Q: The target is a DUF2634 domain-containing protein from Ruminiclostridium.

Target sequence: MEIEDFVLDDHYYETEAEGVLVKIHKDSMNQNTVAYANKILDLYFYKKPEIIEYILNYCVLDFYEGNYNRDEILERLKEADIEIVNDRWGCLSWKKHDLDEHIIQVEFNDEMQLSYVSIES

Starting minibinder: GSSLFRPDNPAGPEALQILKEGMLLVYKAEKAGASKRELFEIMLEHNVRAMAAVKELGTPEDVEDLIVFFKFKYFDKPEELKEVLERVLAVVQ

A: All the structures and binding effects discussed here are computed, not measured.

Q: Does P7E, in a loop of the binder, enhance binding to the target?

A: No, it is predicted to reduce binding. Proline only grazes the target's Q113, and glutamate finds no steady partner. Farther away, binder K73 loses its salt bridge to target E107 and hydrogen bond to S118. Proline's rigidity may help shape the loop. The starting design remains the template, the best so far, on which each mutation is made.

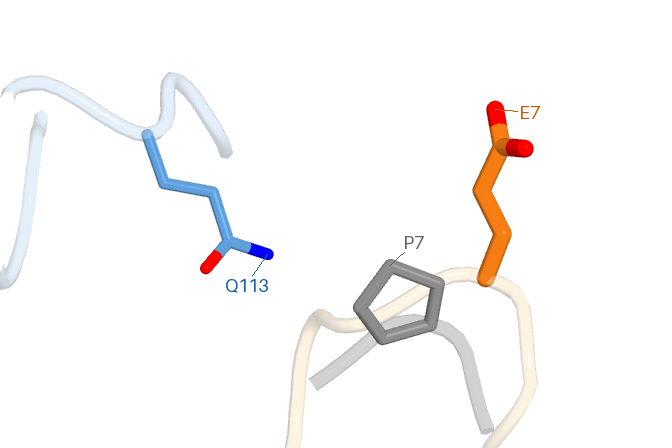
P7E near target Q113, with the old side chain gray, the new one orange and target residues blue. Only one of the repeated predictions is pictured each time, with dashes for its possible hydrogen bonds; a bond that most other predictions lack is treated as absent in the text.

Q: If F5L were made in the same loop, would you call the result a stronger or weaker binder?

A: Weaker, by prediction, so it is not kept. Leucine still rests against the target's W89 and also touches S115, but may match tryptophan's flat face less well than an aromatic ring does. Binder L16 loses contact with S115, and K73 exchanges its bonds to target E107 and S118 for a hydrogen bond to Y116.

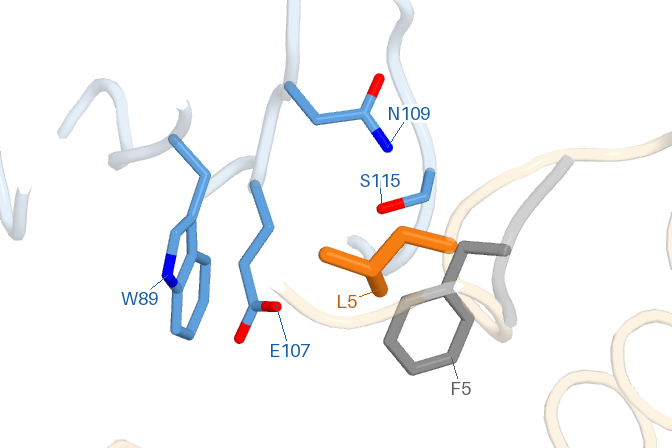
F5L with target W89, E107, N109 and S115.

Q: How would you characterise the impact of L19I with F69D on the bound state?

A: The modelled bound state is greatly destabilised. In the template, L19 in helix 1 lies against target Y116, while F69 in helix 3 covers target W89, E107 and Y116. The mutant has no reliable placement on the target. Aspartate beside acidic E107 and those rings is plausibly costly, but the mutations' effects cannot be separated. Both are dropped.

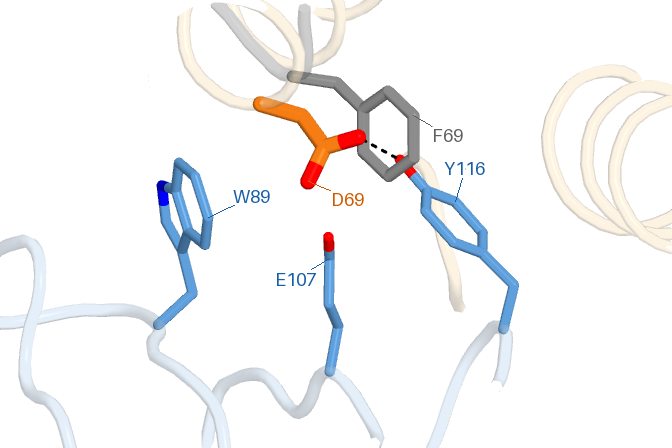
F69D with target W89, E107 and Y116.

Q: Is binding lost with K31M, in helix 1?

A: Yes, predicted binding declines sharply, and the template stays. Lysine only brushes the target's F63 and E65, yet with methionine the binder has no convincing bound position. Losing a positive charge near E65 could matter, but such faint contacts do not explain so large an effect.

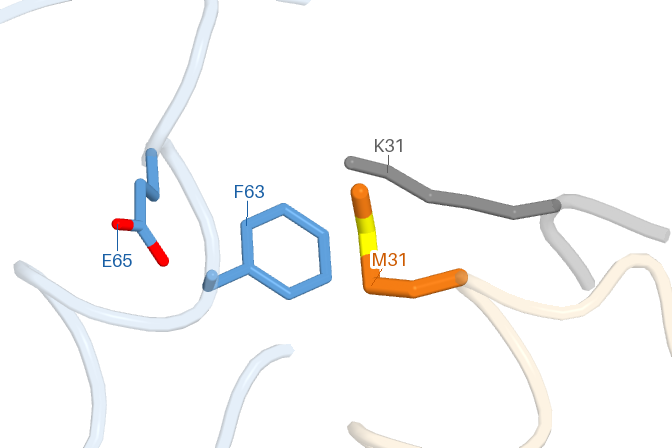
K31M near target F63 and E65.

Q: Does K73R, in helix 3, lose or gain affinity relative to the template?

A: It loses predicted affinity and is set aside. Arginine keeps lysine's salt bridges to target E107 and E120, but leans on Y116 and lacks the hydrogen bond to S118. Charge alone seems insufficient: lysine's compact tip may fit this polar cluster better.

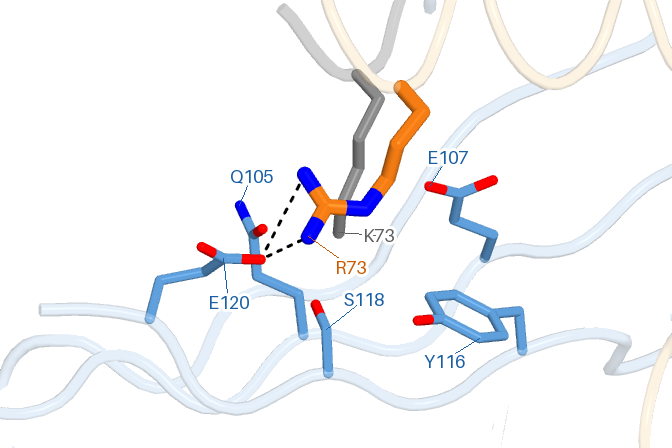
K73R with target Q105, E107, Y116, S118 and E120.

Q: Would the binder bind better or worse after L24I, in helix 1?

A: Neither; it is expected to be similar, so the template is unchanged. Leucine hardly reaches target C59, and isoleucine makes no lasting contact, suggesting a peripheral position. Binder K73 again loses its bonds to target E107 and S118, so that loss alone need not explain the earlier declines.

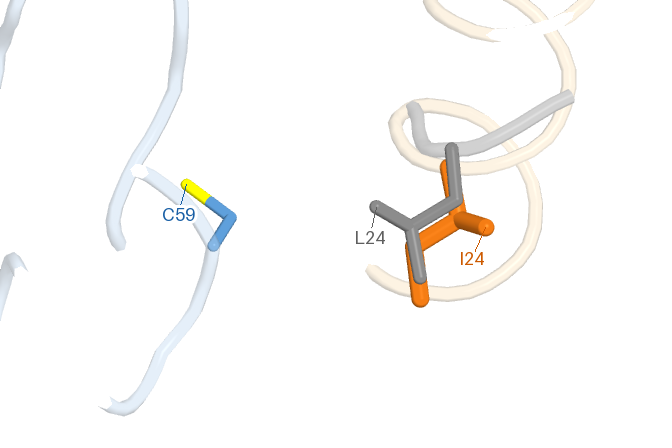
L24I near target C59.

Q: Does L19D enhance binding?

A: No, it greatly reduces predicted binding and is discarded. Leucine's contact with target Y116 gives way to a complex with no dependable arrangement. Aspartate is shorter and charged, and shielding it from water against an aromatic ring is probably expensive.

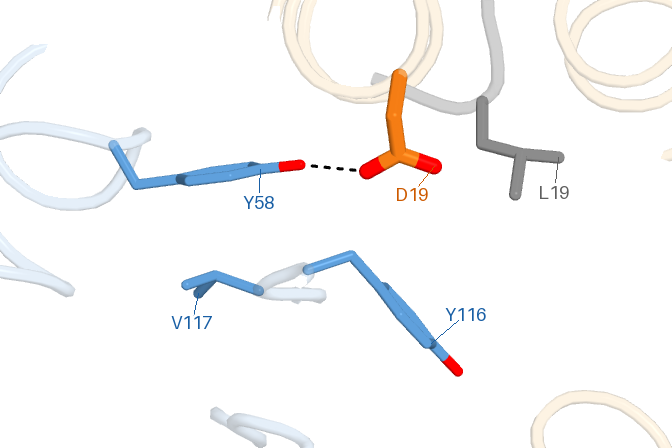
L19D with target Y58, Y116 and V117.

Q: With L19P and K20L together, is the binder stronger or weaker?

A: Much weaker in the prediction, and neither is retained. Besides L19's contact with target Y116, the template has K20 lying along target Y58 and hydrogen bonding to its backbone. The mutant cannot be placed with confidence. Proline can disrupt a helix and leucine's side chain cannot donate that bond, so either could be responsible.

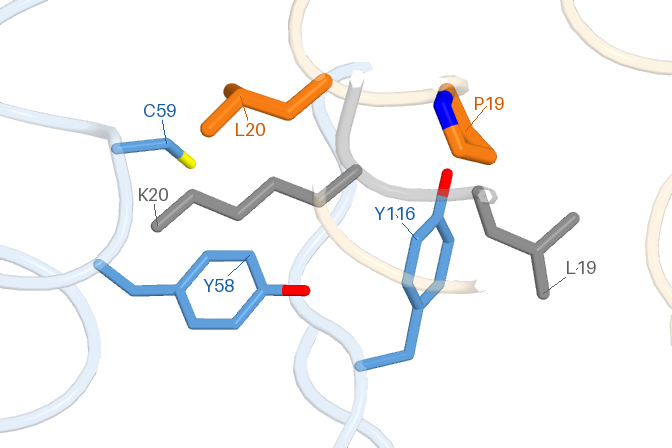
L19P and K20L with target Y58, C59 and Y116.

Q: What does R6Y, in the loop beside F5, do to the bound state?

A: It stabilises the modelled complex. Arginine merely skims target Q113, whereas tyrosine packs against N109 and hydrogen bonds to D110. Binder F5 also gains a backbone hydrogen bond to target N109. A ring with a polar tip appears to secure the loop against this polar edge. This design becomes the template.

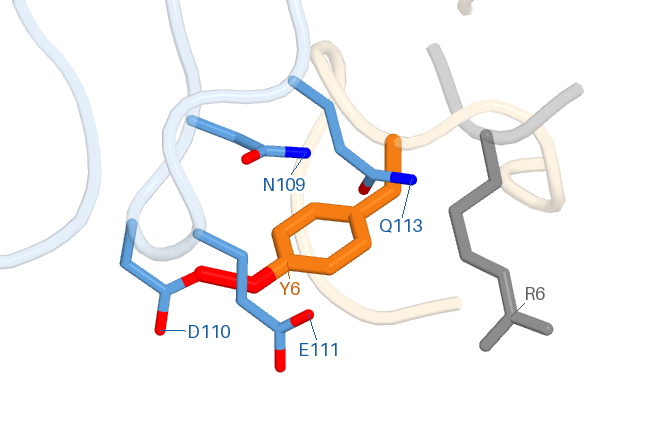
R6Y with target N109, D110, E111 and Q113.

Q: Is binding lost with Y27P and E30D, both in helix 1?

A: Yes, computed binding falls steeply, so both are dropped. Tyrosine touches target F63 and I119, while proline reaches only F63. The shorter aspartate loses glutamate's hydrogen bond to target H102. Other contacts rearrange, including loss of binder F5's backbone bond to target N109. Helix distortion by proline is a plausible cause, though this pair does not isolate it.

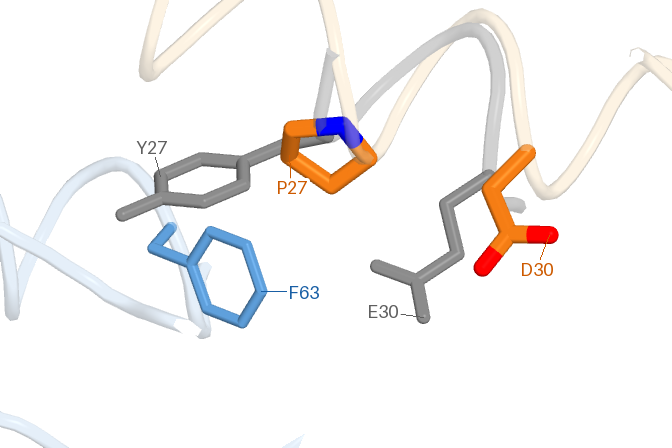
Y27P and E30D near target F63, with the old binder laid onto the new pose.

Q: Does combining Y27W with F75L, in the loop after helix 3, lose or gain affinity?

A: It gains predicted affinity. Tryptophan keeps the contacts with target F63 and I119, adds C59, and hydrogen bonds to the I119 backbone. Its broad ring seems suited to this hydrophobic patch. Leucine at 75 touches target H11 and Y12, where the template's phenylalanine touches only H11. Either mutation could supply the gain, and both enter the template.

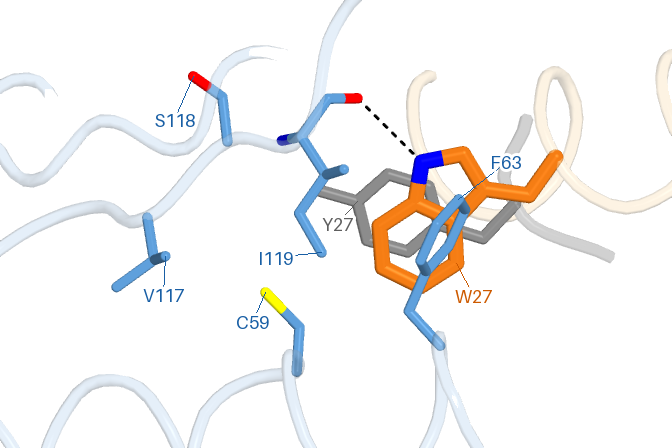
Y27W with target C59, F63, V117, S118 and I119.

Q: Would the binder bind better or worse after L19N?

A: Far worse, according to the prediction, so leucine stays. Asparagine still touches target Y116, so the contacts alone do not explain the drop. With both aspartate and neutral asparagine faring badly, the position probably needs leucine's nonpolar bulk, and perhaps its tendency to form a helix.

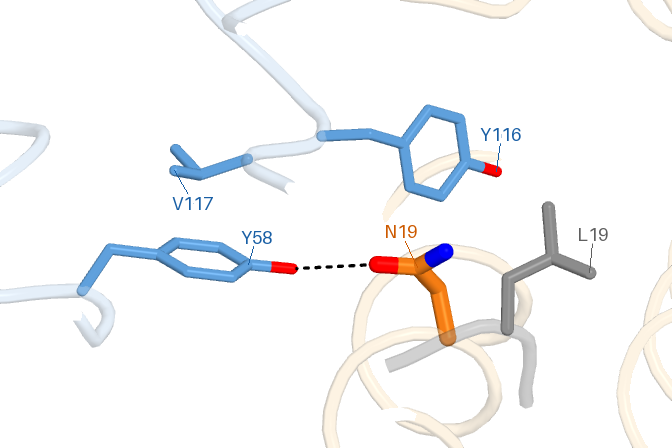
L19N with target Y58, Y116 and V117.

Q: Does L16F, in helix 1, enhance binding?

A: Yes, it enhances predicted binding and joins the template. Phenylalanine meets the same target residues as leucine, S115 and Y116, and binder P7 now settles against target Q113. The larger, flat side chain may cover this stretch of strand more fully.

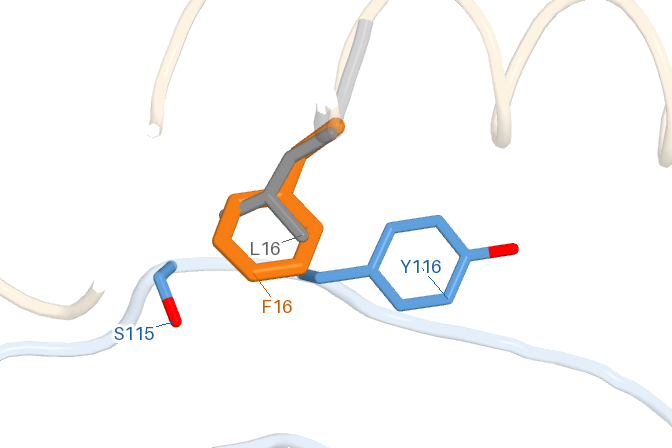
L16F with target S115 and Y116.

Q: If Y6R were made along with D65E in helix 3, would the binder be stronger or weaker?

A: Neither; the prediction is comparable, and the template stands. Arginine gives up tyrosine's packing on target N109 and bond to D110, only glancing off the nearby loop. Glutamate at 65 loses aspartate's salt bridge to target R88. The contacts do not explain why these losses are tolerated.

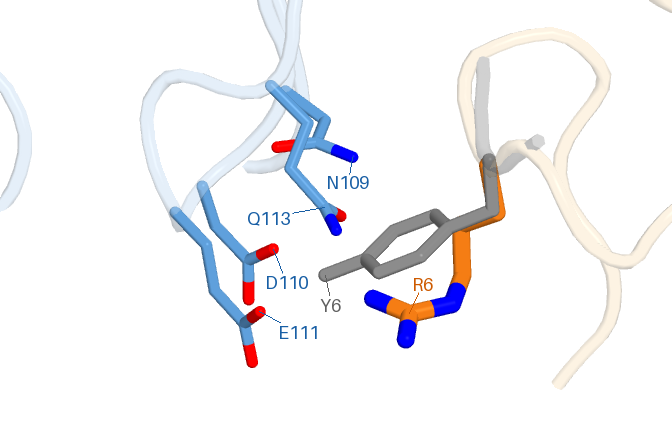
Y6R with target N109, D110, E111 and Q113.

Q: How does E30D alone affect the bound state?

A: Its predicted stability is essentially unaltered, and glutamate stays. Aspartate loses the template's hydrogen bond to target S121, while binder K73 picks up contact with target Y116. The S121 bond seems dispensable, which points toward proline as the problem in the earlier Y27P and E30D pair.

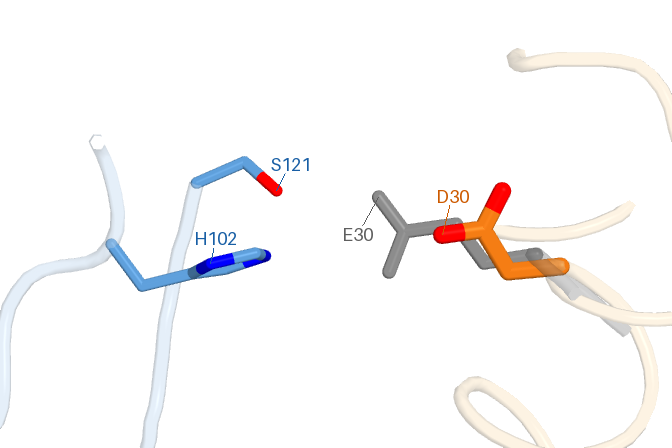
E30D near target H102 and S121.

Q: Is binding lost with Y6R and W27I?

A: No, it is predicted to be preserved, though the template is not replaced. Arginine trades tyrosine's contacts for salt bridges to target D110 and E111. Isoleucine touches target C59, F63 and I119, just as tryptophan does. This suggests that the acidic loop can accept a positive charge and the hydrophobic patch a nonaromatic side chain, although one mutation could be offsetting the other.

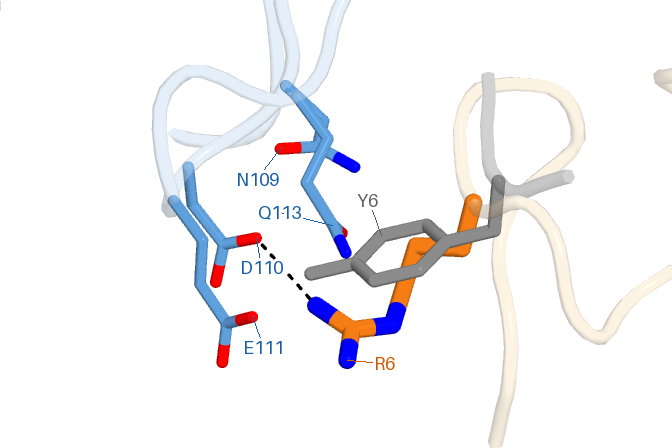
Y6R beside target N109, D110, E111 and Q113.

Q: Does Y6H with E61I, in helix 3, lose or gain affinity?

A: It loses a great deal of predicted affinity, and neither is kept. Histidine leaves tyrosine's partners, target N109 and D110, to touch S115 and hydrogen bond to the L114 backbone. Binder F5 loses its hold on target W89, E107 and N109. At 61, glutamate's faint contact with target R88 disappears. The displaced loop may explain the decline, but neither mutation can be singled out.

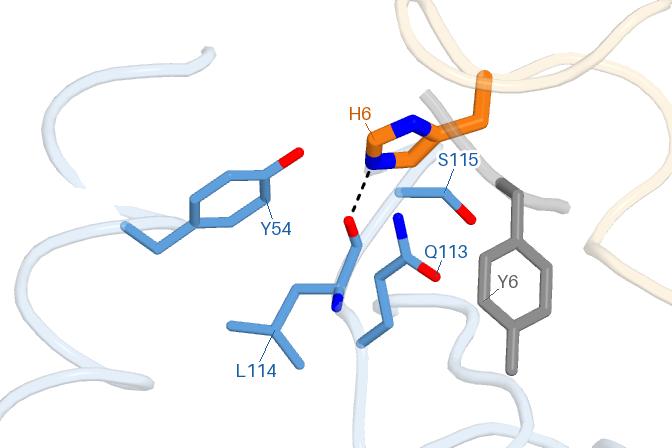
Y6H with target Y54, Q113, L114 and S115, with the old binder laid onto the new pose.

Q: Which design is best overall?

A: The one carrying R6Y, L16F, Y27W and F75L. It is predicted to bind far better than the starting design, with a confidently modelled interface.

Final sequence: GSSLFYPDNPAGPEAFQILKEGMLLVWKAEKAGASKRELFEIMLEHNVRAMAAVKELGTPEDVEDLIVFFKFKYLDKPEELKEVLERVLAVVQ

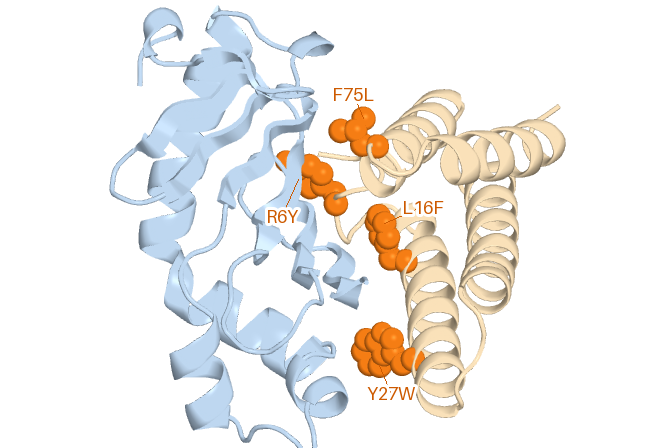
The final complex, with the target pale blue, the binder pale orange and side chains that differ from the start as orange spheres.

Q: What does this target want from a binder?

A: The predictions favor hydrophobic cover for its exposed strands. Binder F16 and L19 lie on target Y116, while F5, V68 and F69 gather on target W89. A sizeable nonpolar residue at binder position 27, tryptophan or perhaps isoleucine, suits target C59, F63 and I119. Binder F72 and L75 extend the cover to target Y12.

Around that core, they favor well-placed polar groups: binder K73 among target E107, S118 and E120, and K20 at the backbone of target Y58. Tyrosine at binder position 6 suits target N109 and D110, though arginine is tolerated in some combinations. Binder positions 24 and 30 accept the conservative swaps tried.

They favor keeping F5, P7, K31 and K73, and avoiding polar residues at 19. Proline within helix 1, aspartate at 69 and histidine at 6 also look risky, though each appears only alongside another mutation.